A Minibinder for a WD Domain, One Mutant at a Time

The target is a WD domain, G-beta repeat protein from Ancylostoma; the sequence shown may be one domain of it.

Target sequence: MYCEFIDDKLLASSSNGFNGYGCEISIWDIRTRKLLRELRGHEGSVPCVAGLTQQVTLKKLLMSVSMDRSIRIWNIEDGGTLLLQRFSAIPE
Starting minibinder: SKSEKKALERAILNLVVRTIANVARLIAGGSASGEKKKFAADTAKALLKIAKKFFKDKKKFKKALKSFKKVIKTKSKKDAKKLEKDLVDAYNSN

Folding the sequences together gives this model.
């Protein structure tokens, strides 16, 4: 399970999912400890997340990397995917 | 709207740079399996392709790419720290 603070109010968490189970990213309110949202779309575990609050708009973004070999950038507030990039194993 | 697009692109690049630095430290670390290190390398290469779209300073991007290739070759903490510095330099000049 991976956890990352997005800012002083939000925590993102992911677990070691398999075959679509446990592949969502959970967004938590740190103060209330309430589950706010689940980001769904990844089909493999998500070992890496990073969060950012945009300086001008104050919109909150999350980048995630999944074992399904995709990279997603999410709008945390509506759960939408802003960018989806798939990649393959690169020959050595 | 144009200001919002620029802010989004900057945020994407920030997230990309931080993630490359994190996976580079994994590649250079002693605790990860070879399979996890290979996935980290594949991930970093994909992230560099995204970063290429957003970096304006081609010279600093090429320097970061050169540092990344060295991380892959040596898998050393020294080279991972250099890559992070080169990425931050490129990001700050953007």
């Amino acid at each position: 399970m991976y956890c990352e603070f997005i800012d002083d109010k939000l925590l993102a968490s992911s677990s070691n999912g398999f075959n679509g189970y446990g592949c969502e990213i959970s967004i938590w309110d740190i103060r209330t400890r309430k589950l706010l949202r689940e980001l769904r779309g990844h089909e493999g575990s998500v070992p890496c997340v990073a969060g950012l609050t945009q300086q001008v708009t104050l919109k909150k973004l999350l980048m995630s990397v999944s074992m399904d070999r995709s990279i997603r950038i999410w709008n945390i507030e509506d759960g939408g995917t802003l960018l989806l990039q798939r990649f393959s194993a690169i020959p050595e | 709207s144009k200001s919002e697009k620029k802010a989004l692109e900057r945020a994407i690049l920030n997230l990309v740079v931080r993630t490359i630095a994190n996976v580079a430290r994994l590649i250079a670390g002693g605790s990860a399996s070879g399979e996890k290190k290979k996935f980290a390398a594949d991930t970093a290469k994909a992230l560099l392709k995204i970063a290429k779209k957003f970096f304006k300073d081609k010279k600093k991007f090429k320097k970061a790419l050169k540092s990344f290739k060295k991380v892959i070759k040596t898998k050393s903490k020294k080279d991972a720290k250099k890559l992070e510095k080169d990425l931050v330099d490129a990001y700050n000049s953007n």

Every structure and every outcome here is computational: a structure prediction model's interface score, not an assay, decides whether a mutation is said to help or hurt.

What happens if the starting design, our first baseline, takes S3F and D42V together? S3, in helix 1, has no steady contact with the target. D42, in helix 2, forms a salt bridge with the target's R69, hydrogen-bonds to the backbone of I90, and packs against F87, A89 and I90.
Prediction: the pair is expected to hurt, so the baseline stays. The mutant's pose is too uncertain to read new contacts from. A likely factor is that V42 has no charge to pair with R69, though S3F may share the blame.

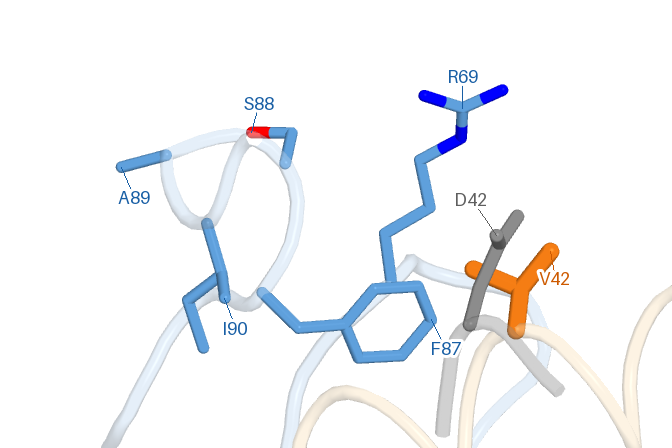
Close-up of D42V, with the old side chain in gray, the new one in orange and the target's R69, F87, S88, A89 and I90 in blue. The close-ups each come from a single predicted structure, whose polar contacts are dashed; the discussion ignores those that don't recur across predictions.

Can the middle of the interface take L15F, R18L, K38Y and L47V at once? In helix 1, L15 packs on the target's A50, G51, L52 and M63, while the R18 side chain hydrogen-bonds to the backbone of G51. In helix 2, K38 does the same to the backbone of I90, and L47 packs on M63 and I71.
Prediction: this mutant is expected to hurt badly, and the baseline is unchanged. The model does not settle on a reliable pose. One plausible cost is that L18 cannot hydrogen-bond through its side chain, but four mutations together hide which matters most.

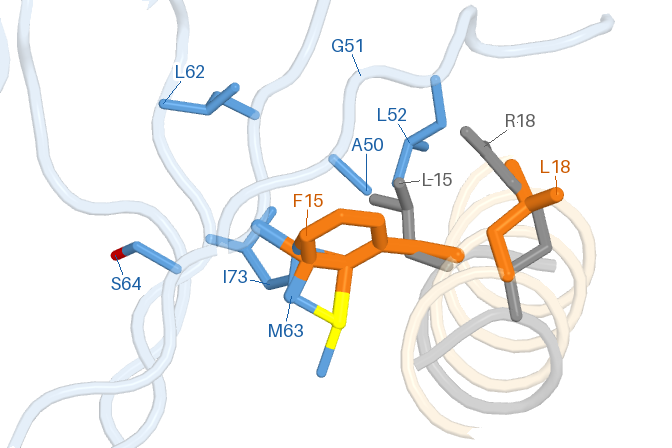
Close-up of L15F and R18L beside the target's A50, G51, L52, L62, M63, S64 and I73.

What does L15Y do on its own? The baseline's L15 is a hydrophobic side chain resting on the target's A50, G51, L52 and M63.
Prediction: it is expected to hurt badly, and the baseline keeps L15. No trustworthy contacts can be listed for Y15. Y is larger than L and carries a polar hydroxyl, so it may suit this mostly hydrophobic patch less well.

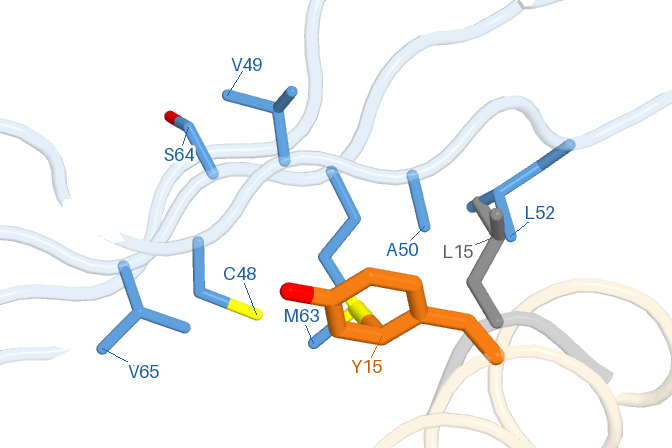
Close-up of L15Y with the target's C48, V49, A50, L52, M63, S64 and V65.

How does helix 2 respond to A46S with L47D? A46 packs on the target's F87, and its neighbor L47 on M63 and I71.
Prediction: the double mutant is expected to be far worse, so neither mutation is kept. Its pose is unreliable. D47 would put a negative charge where L47 met two hydrophobic side chains, which probably counts against it; the share owed to A46S is unknown.

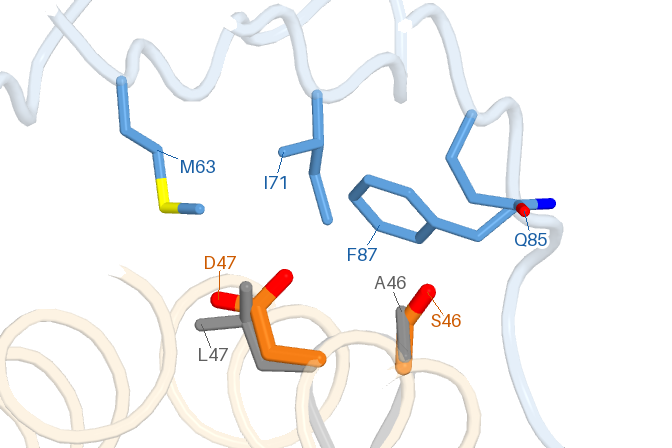
Close-up of L47D and A46S, the mutant laid onto the earlier design's pose, with the target's M63, I71, Q85 and F87.

What about F54R, further along helix 2? F54 has no steady contact with the target, so this exchanges a large aromatic for a positively charged side chain outside the main contact area.
Prediction: the mutation is expected to help, and F54R joins the baseline. R54 only grazes the target's L83, too little to explain the gain.

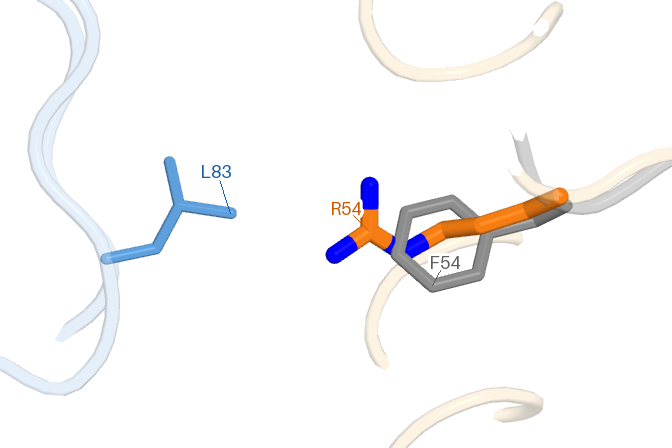
Close-up of F54R with the target's L83.

Is there room for A7K near the start of helix 1? A7 is small, and its backbone, rather than its side chain, hydrogen-bonds to the target's Q54.
Prediction: A7K is expected to hurt badly, so A7 stays in the baseline. The mutant's contacts cannot be read with confidence. K is much longer than A and charged, so crowding beside the target is a reasonable guess.

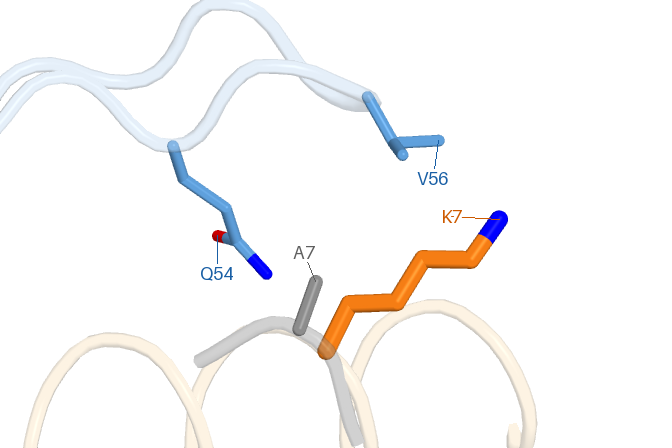
Close-up of A7K with the target's Q54 and V56.

What if two positive residues of helix 2 change, K45V and K49R? K45 packs on the target's I90, while K49 makes only slight contact with Q85.
Prediction: the pair is expected to help, and both mutations enter the baseline. V45 still packs on I90, and R49 now lightly touches I90 instead of Q85. These are small shifts, so the contacts do not really account for the gain or say which mutation brings it.

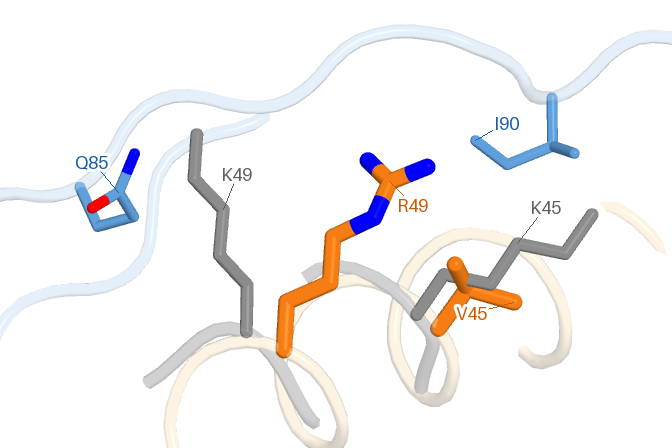
Close-up of K45V and K49R with the target's Q85 and I90.

Does A7K fare differently now that the baseline carries F54R, K45V and K49R? A7 here makes only marginal contact with the target's Q54.
Prediction: it is again expected to hurt badly, and A7 remains. Once more there is no dependable pose. The same inference holds: a long, charged side chain may not fit where a very small one sat.

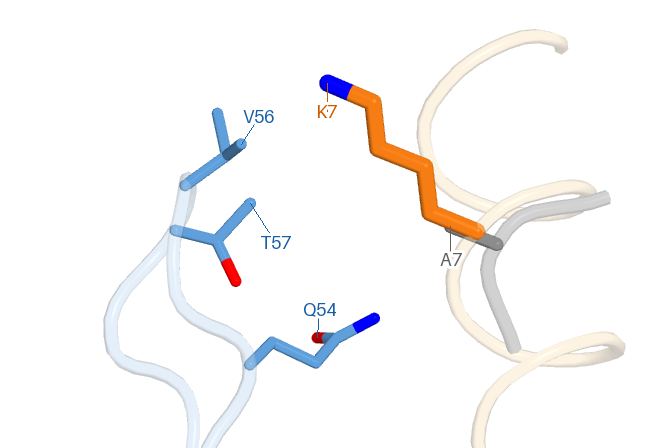
Close-up of A7K in the updated baseline, with the target's Q54, V56 and T57.

What do N14L and T19Q do together in helix 1? N14 packs on the target's L52. T19 lightly touches C48, A50, M63 and V65.
Prediction: the mutant is expected to help and becomes the baseline. L14 still packs on L52, and Q19 now packs on A50 and M63. Elsewhere, L8 gains packing on L61 and I50 on L83, while L15 loses G51. Hydrophobic L14 plausibly suits L52 better than polar N14 did, but the two mutations are not separated.

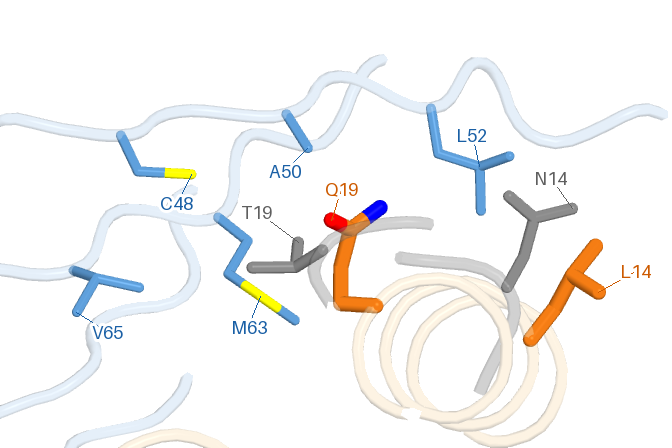
Close-up of T19Q and N14L with the target's C48, A50, L52, M63 and V65.

Can helix 2 trade F39L and D42I? F39 packs on the target's V65, M67 and F87; D42 packs on F87 and holds the salt bridge with R69.
Prediction: the pair is expected to hurt badly, and the baseline keeps F39 and D42. L39 packs only on P47, and I42 on F87 and I90. The mutant loses both the salt bridge and most of the packing at position 39, and either loss could contribute.

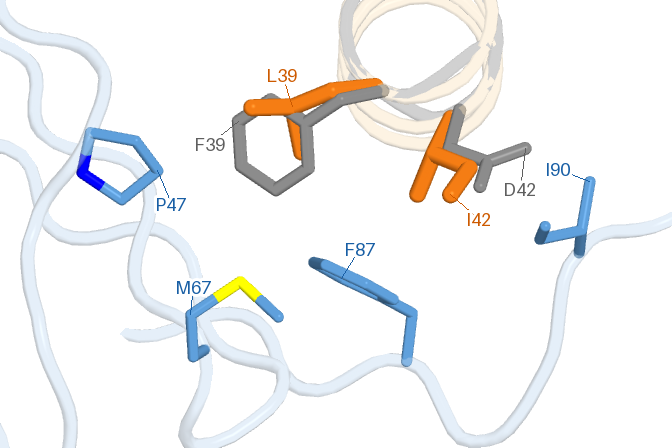
Close-up of F39L and D42I, the old binder laid onto the new pose, with the target's P47, M67, F87 and I90.

What follows from R18S, L47Y, F61L and K69N? R18 in helix 1 brushes the target's G51 and L52, and L47 in helix 2 packs on M63 and I71. In helix 3, F61 skims P91 and K69 packs on I90.
Prediction: this mutant is expected to be far worse, and the baseline stands. Y47 packs on M63, V65 and I71, and T43 gains F87, but S18, L61 and N69 have no steady contact with the target. Those losses may outweigh the gains, though the mutations cannot be ranked against each other.

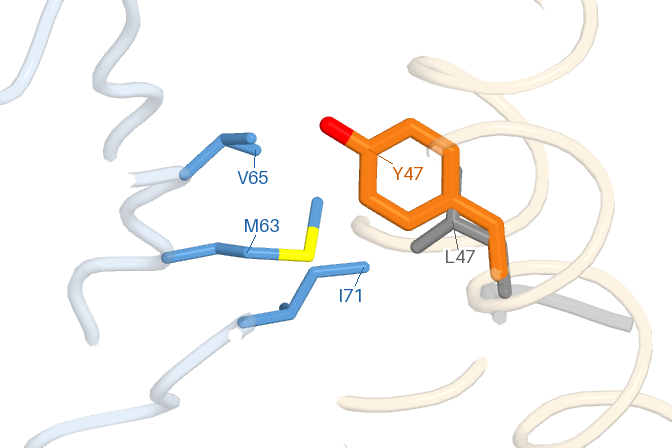
Close-up of L47Y with the target's M63, V65 and I71.

How does the baseline take V23A, F39L, V45K and K75G? V23 in helix 1 and K75 in a loop have no steady contact with the target. In helix 2, F39 packs on the target's V65, M67 and F87, and V45 on I90.
Prediction: the combination is expected to help, and all four mutations are carried forward, returning position 45 to K. L39 packs on P47, V65 and F87, and K45 still meets I90. L48 gains P91 and R49 gains Q85 and S88, while D42 loses its salt bridge with R69. The new packing may outweigh that loss, but no single mutation can claim the gain.

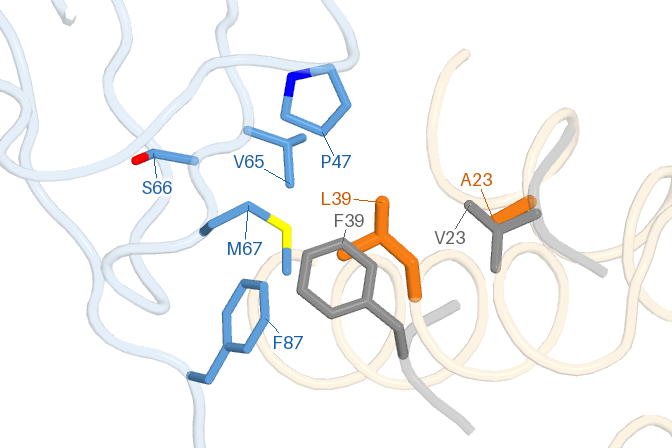
Close-up of F39L and V23A with the target's P47, V65, S66, M67 and F87.

With L39 in place, what does L39I do? L39 packs on the target's P47, V65 and F87.
Prediction: it is expected to hurt badly, so L39 stays. The pose is too doubtful to show what I39 touches. L and I are alike in size and polarity, so neither explains the drop; a difference in shape is possible, but the contacts cannot show it.

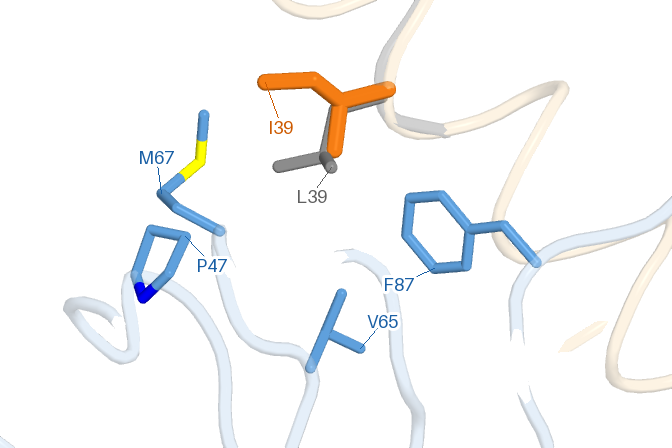
Close-up of L39I, the mutant laid onto the earlier design's pose, with the target's P47, V65, M67 and F87.

Would an aromatic work in helix 1, as I12F? The baseline's I12 packs on the target's I73.
Prediction: I12F is expected to hurt badly, and I12 is retained. F12 has no contacts that can be trusted. F is bulkier than I, so it may be too large for the space.

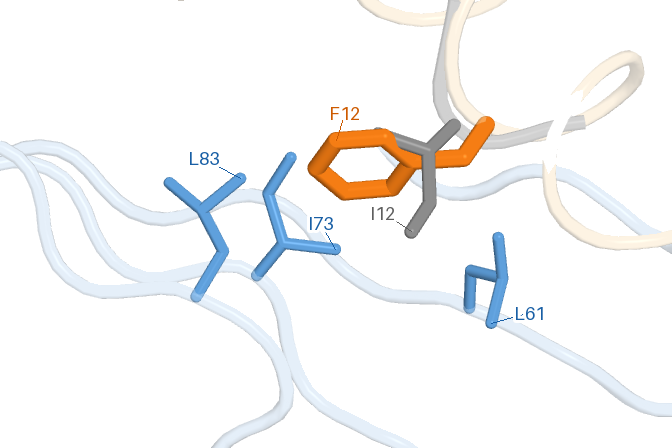
Close-up of I12F, the mutant laid onto the earlier design's pose, with the target's L61, I73 and L83.

What about A46D in helix 2 with F61H in helix 3? A46 packs on the target's I71 and F87, and F61 barely reaches P91.
Prediction: the pair is expected to hurt badly and is not adopted. The model offers no reliable placement. A negative charge beside hydrophobic I71 and F87 is a likely problem, although F61H could also contribute.

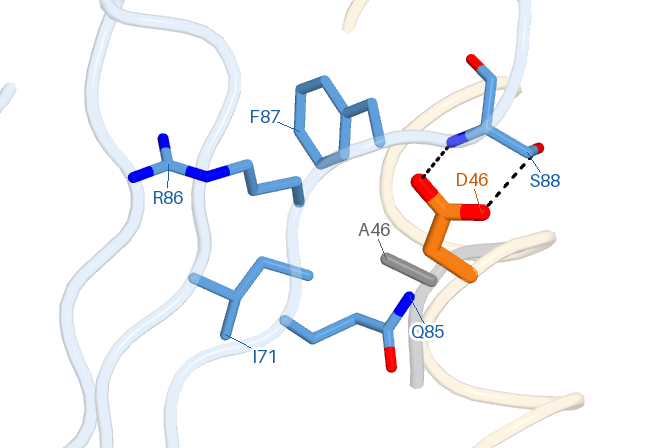
Close-up of A46D with the target's I71, Q85, R86, F87 and S88.

Can four contact positions change at once, as L8V, I12T, L39E and D42T? In helix 1, L8 packs on the target's L61 and L82, and I12 on I73. In helix 2, L39 packs on P47, V65 and F87, and D42 on F87.
Prediction: the mutant is expected to be far worse, leaving the baseline as it was. Its contacts cannot be resolved. I12T and L39E make two hydrophobic positions polar or charged, a probable cost, but the four effects stay entangled.

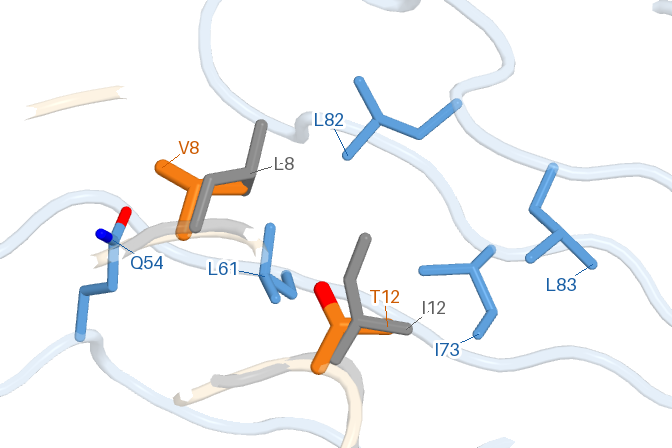
Close-up of L8V and I12T, the mutant laid onto the earlier design's pose, with the target's Q54, L61, I73, L82 and L83.

And the gentler I12L? It again replaces the residue that packs on the target's I73, this time with one of the same size and similar polarity.
Prediction: I12L is expected to hurt badly, and I12 stays. No confident contacts emerge for L12. Size and polarity do not explain this result, so the reason remains open.

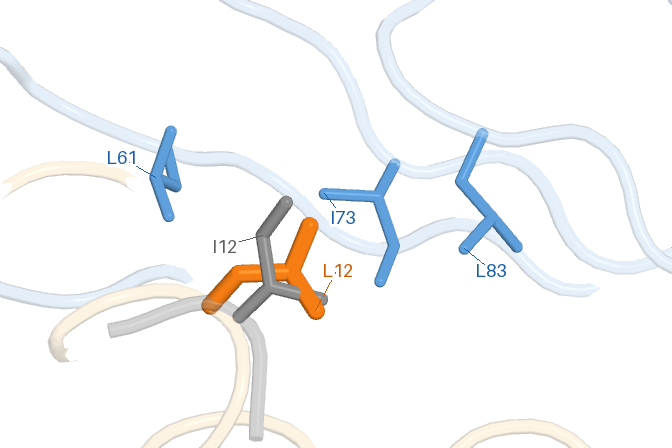
Close-up of I12L with the target's L61, I73 and L83.

The overall best is therefore the mutant that brought in V23A, F39L, V45K and K75G. Relative to the start it carries N14L, T19Q, V23A, F39L, K49R, F54R and K75G, and it is predicted to be far better.

Final sequence: SKSEKKALERAILLLVVRQIANAARLIAGGSASGEKKKLAADTAKALLRIAKKRFKDKKKFKKALKSFKKVIKTGSKKDAKKLEKDLVDAYNSN

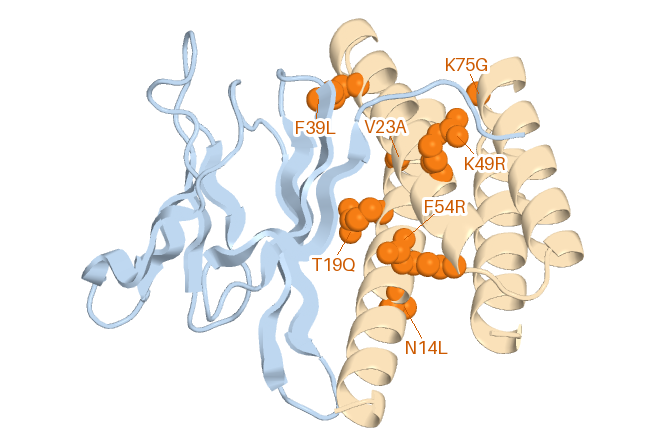
The whole final complex, with the target in pale blue, the binder in pale orange and the side chains that differ from the start as orange spheres.

What does this target want from a binder? The predictions favor two helices that lay hydrophobic side chains over its strands. In helix 1, L8, I12, L14 and L15 cover L61, L82, I73, L52, A50 and M63 of the target. In helix 2, L39, A46, L47 and I50 cover P47, V65, F87, I71, M63 and L83, with L48 on P91.

Similar is not always good enough. I12 fails as F or L, L15 as Y, and L39 as I, each tested alone. Position 7 favors small A over K in both baselines tried. At 46 and 47, small A and hydrophobic L remain the safest choices, though their replacements were only tested in company.

Polar side chains belong nearer the edge. In the final model, R49 hydrogen-bonds to the target's S88 and to the backbone of A89, K52 hydrogen-bonds to the backbone of E92, and K45 and K69 pack on I90. D42 is best kept: every mutant that replaced it is expected to hurt, though always alongside other mutations, and the best design does without its salt bridge. The main things to avoid are charge within the hydrophobic patch, added bulk at positions 7, 12 and 15, and the assumption that one hydrophobic residue can stand in for another.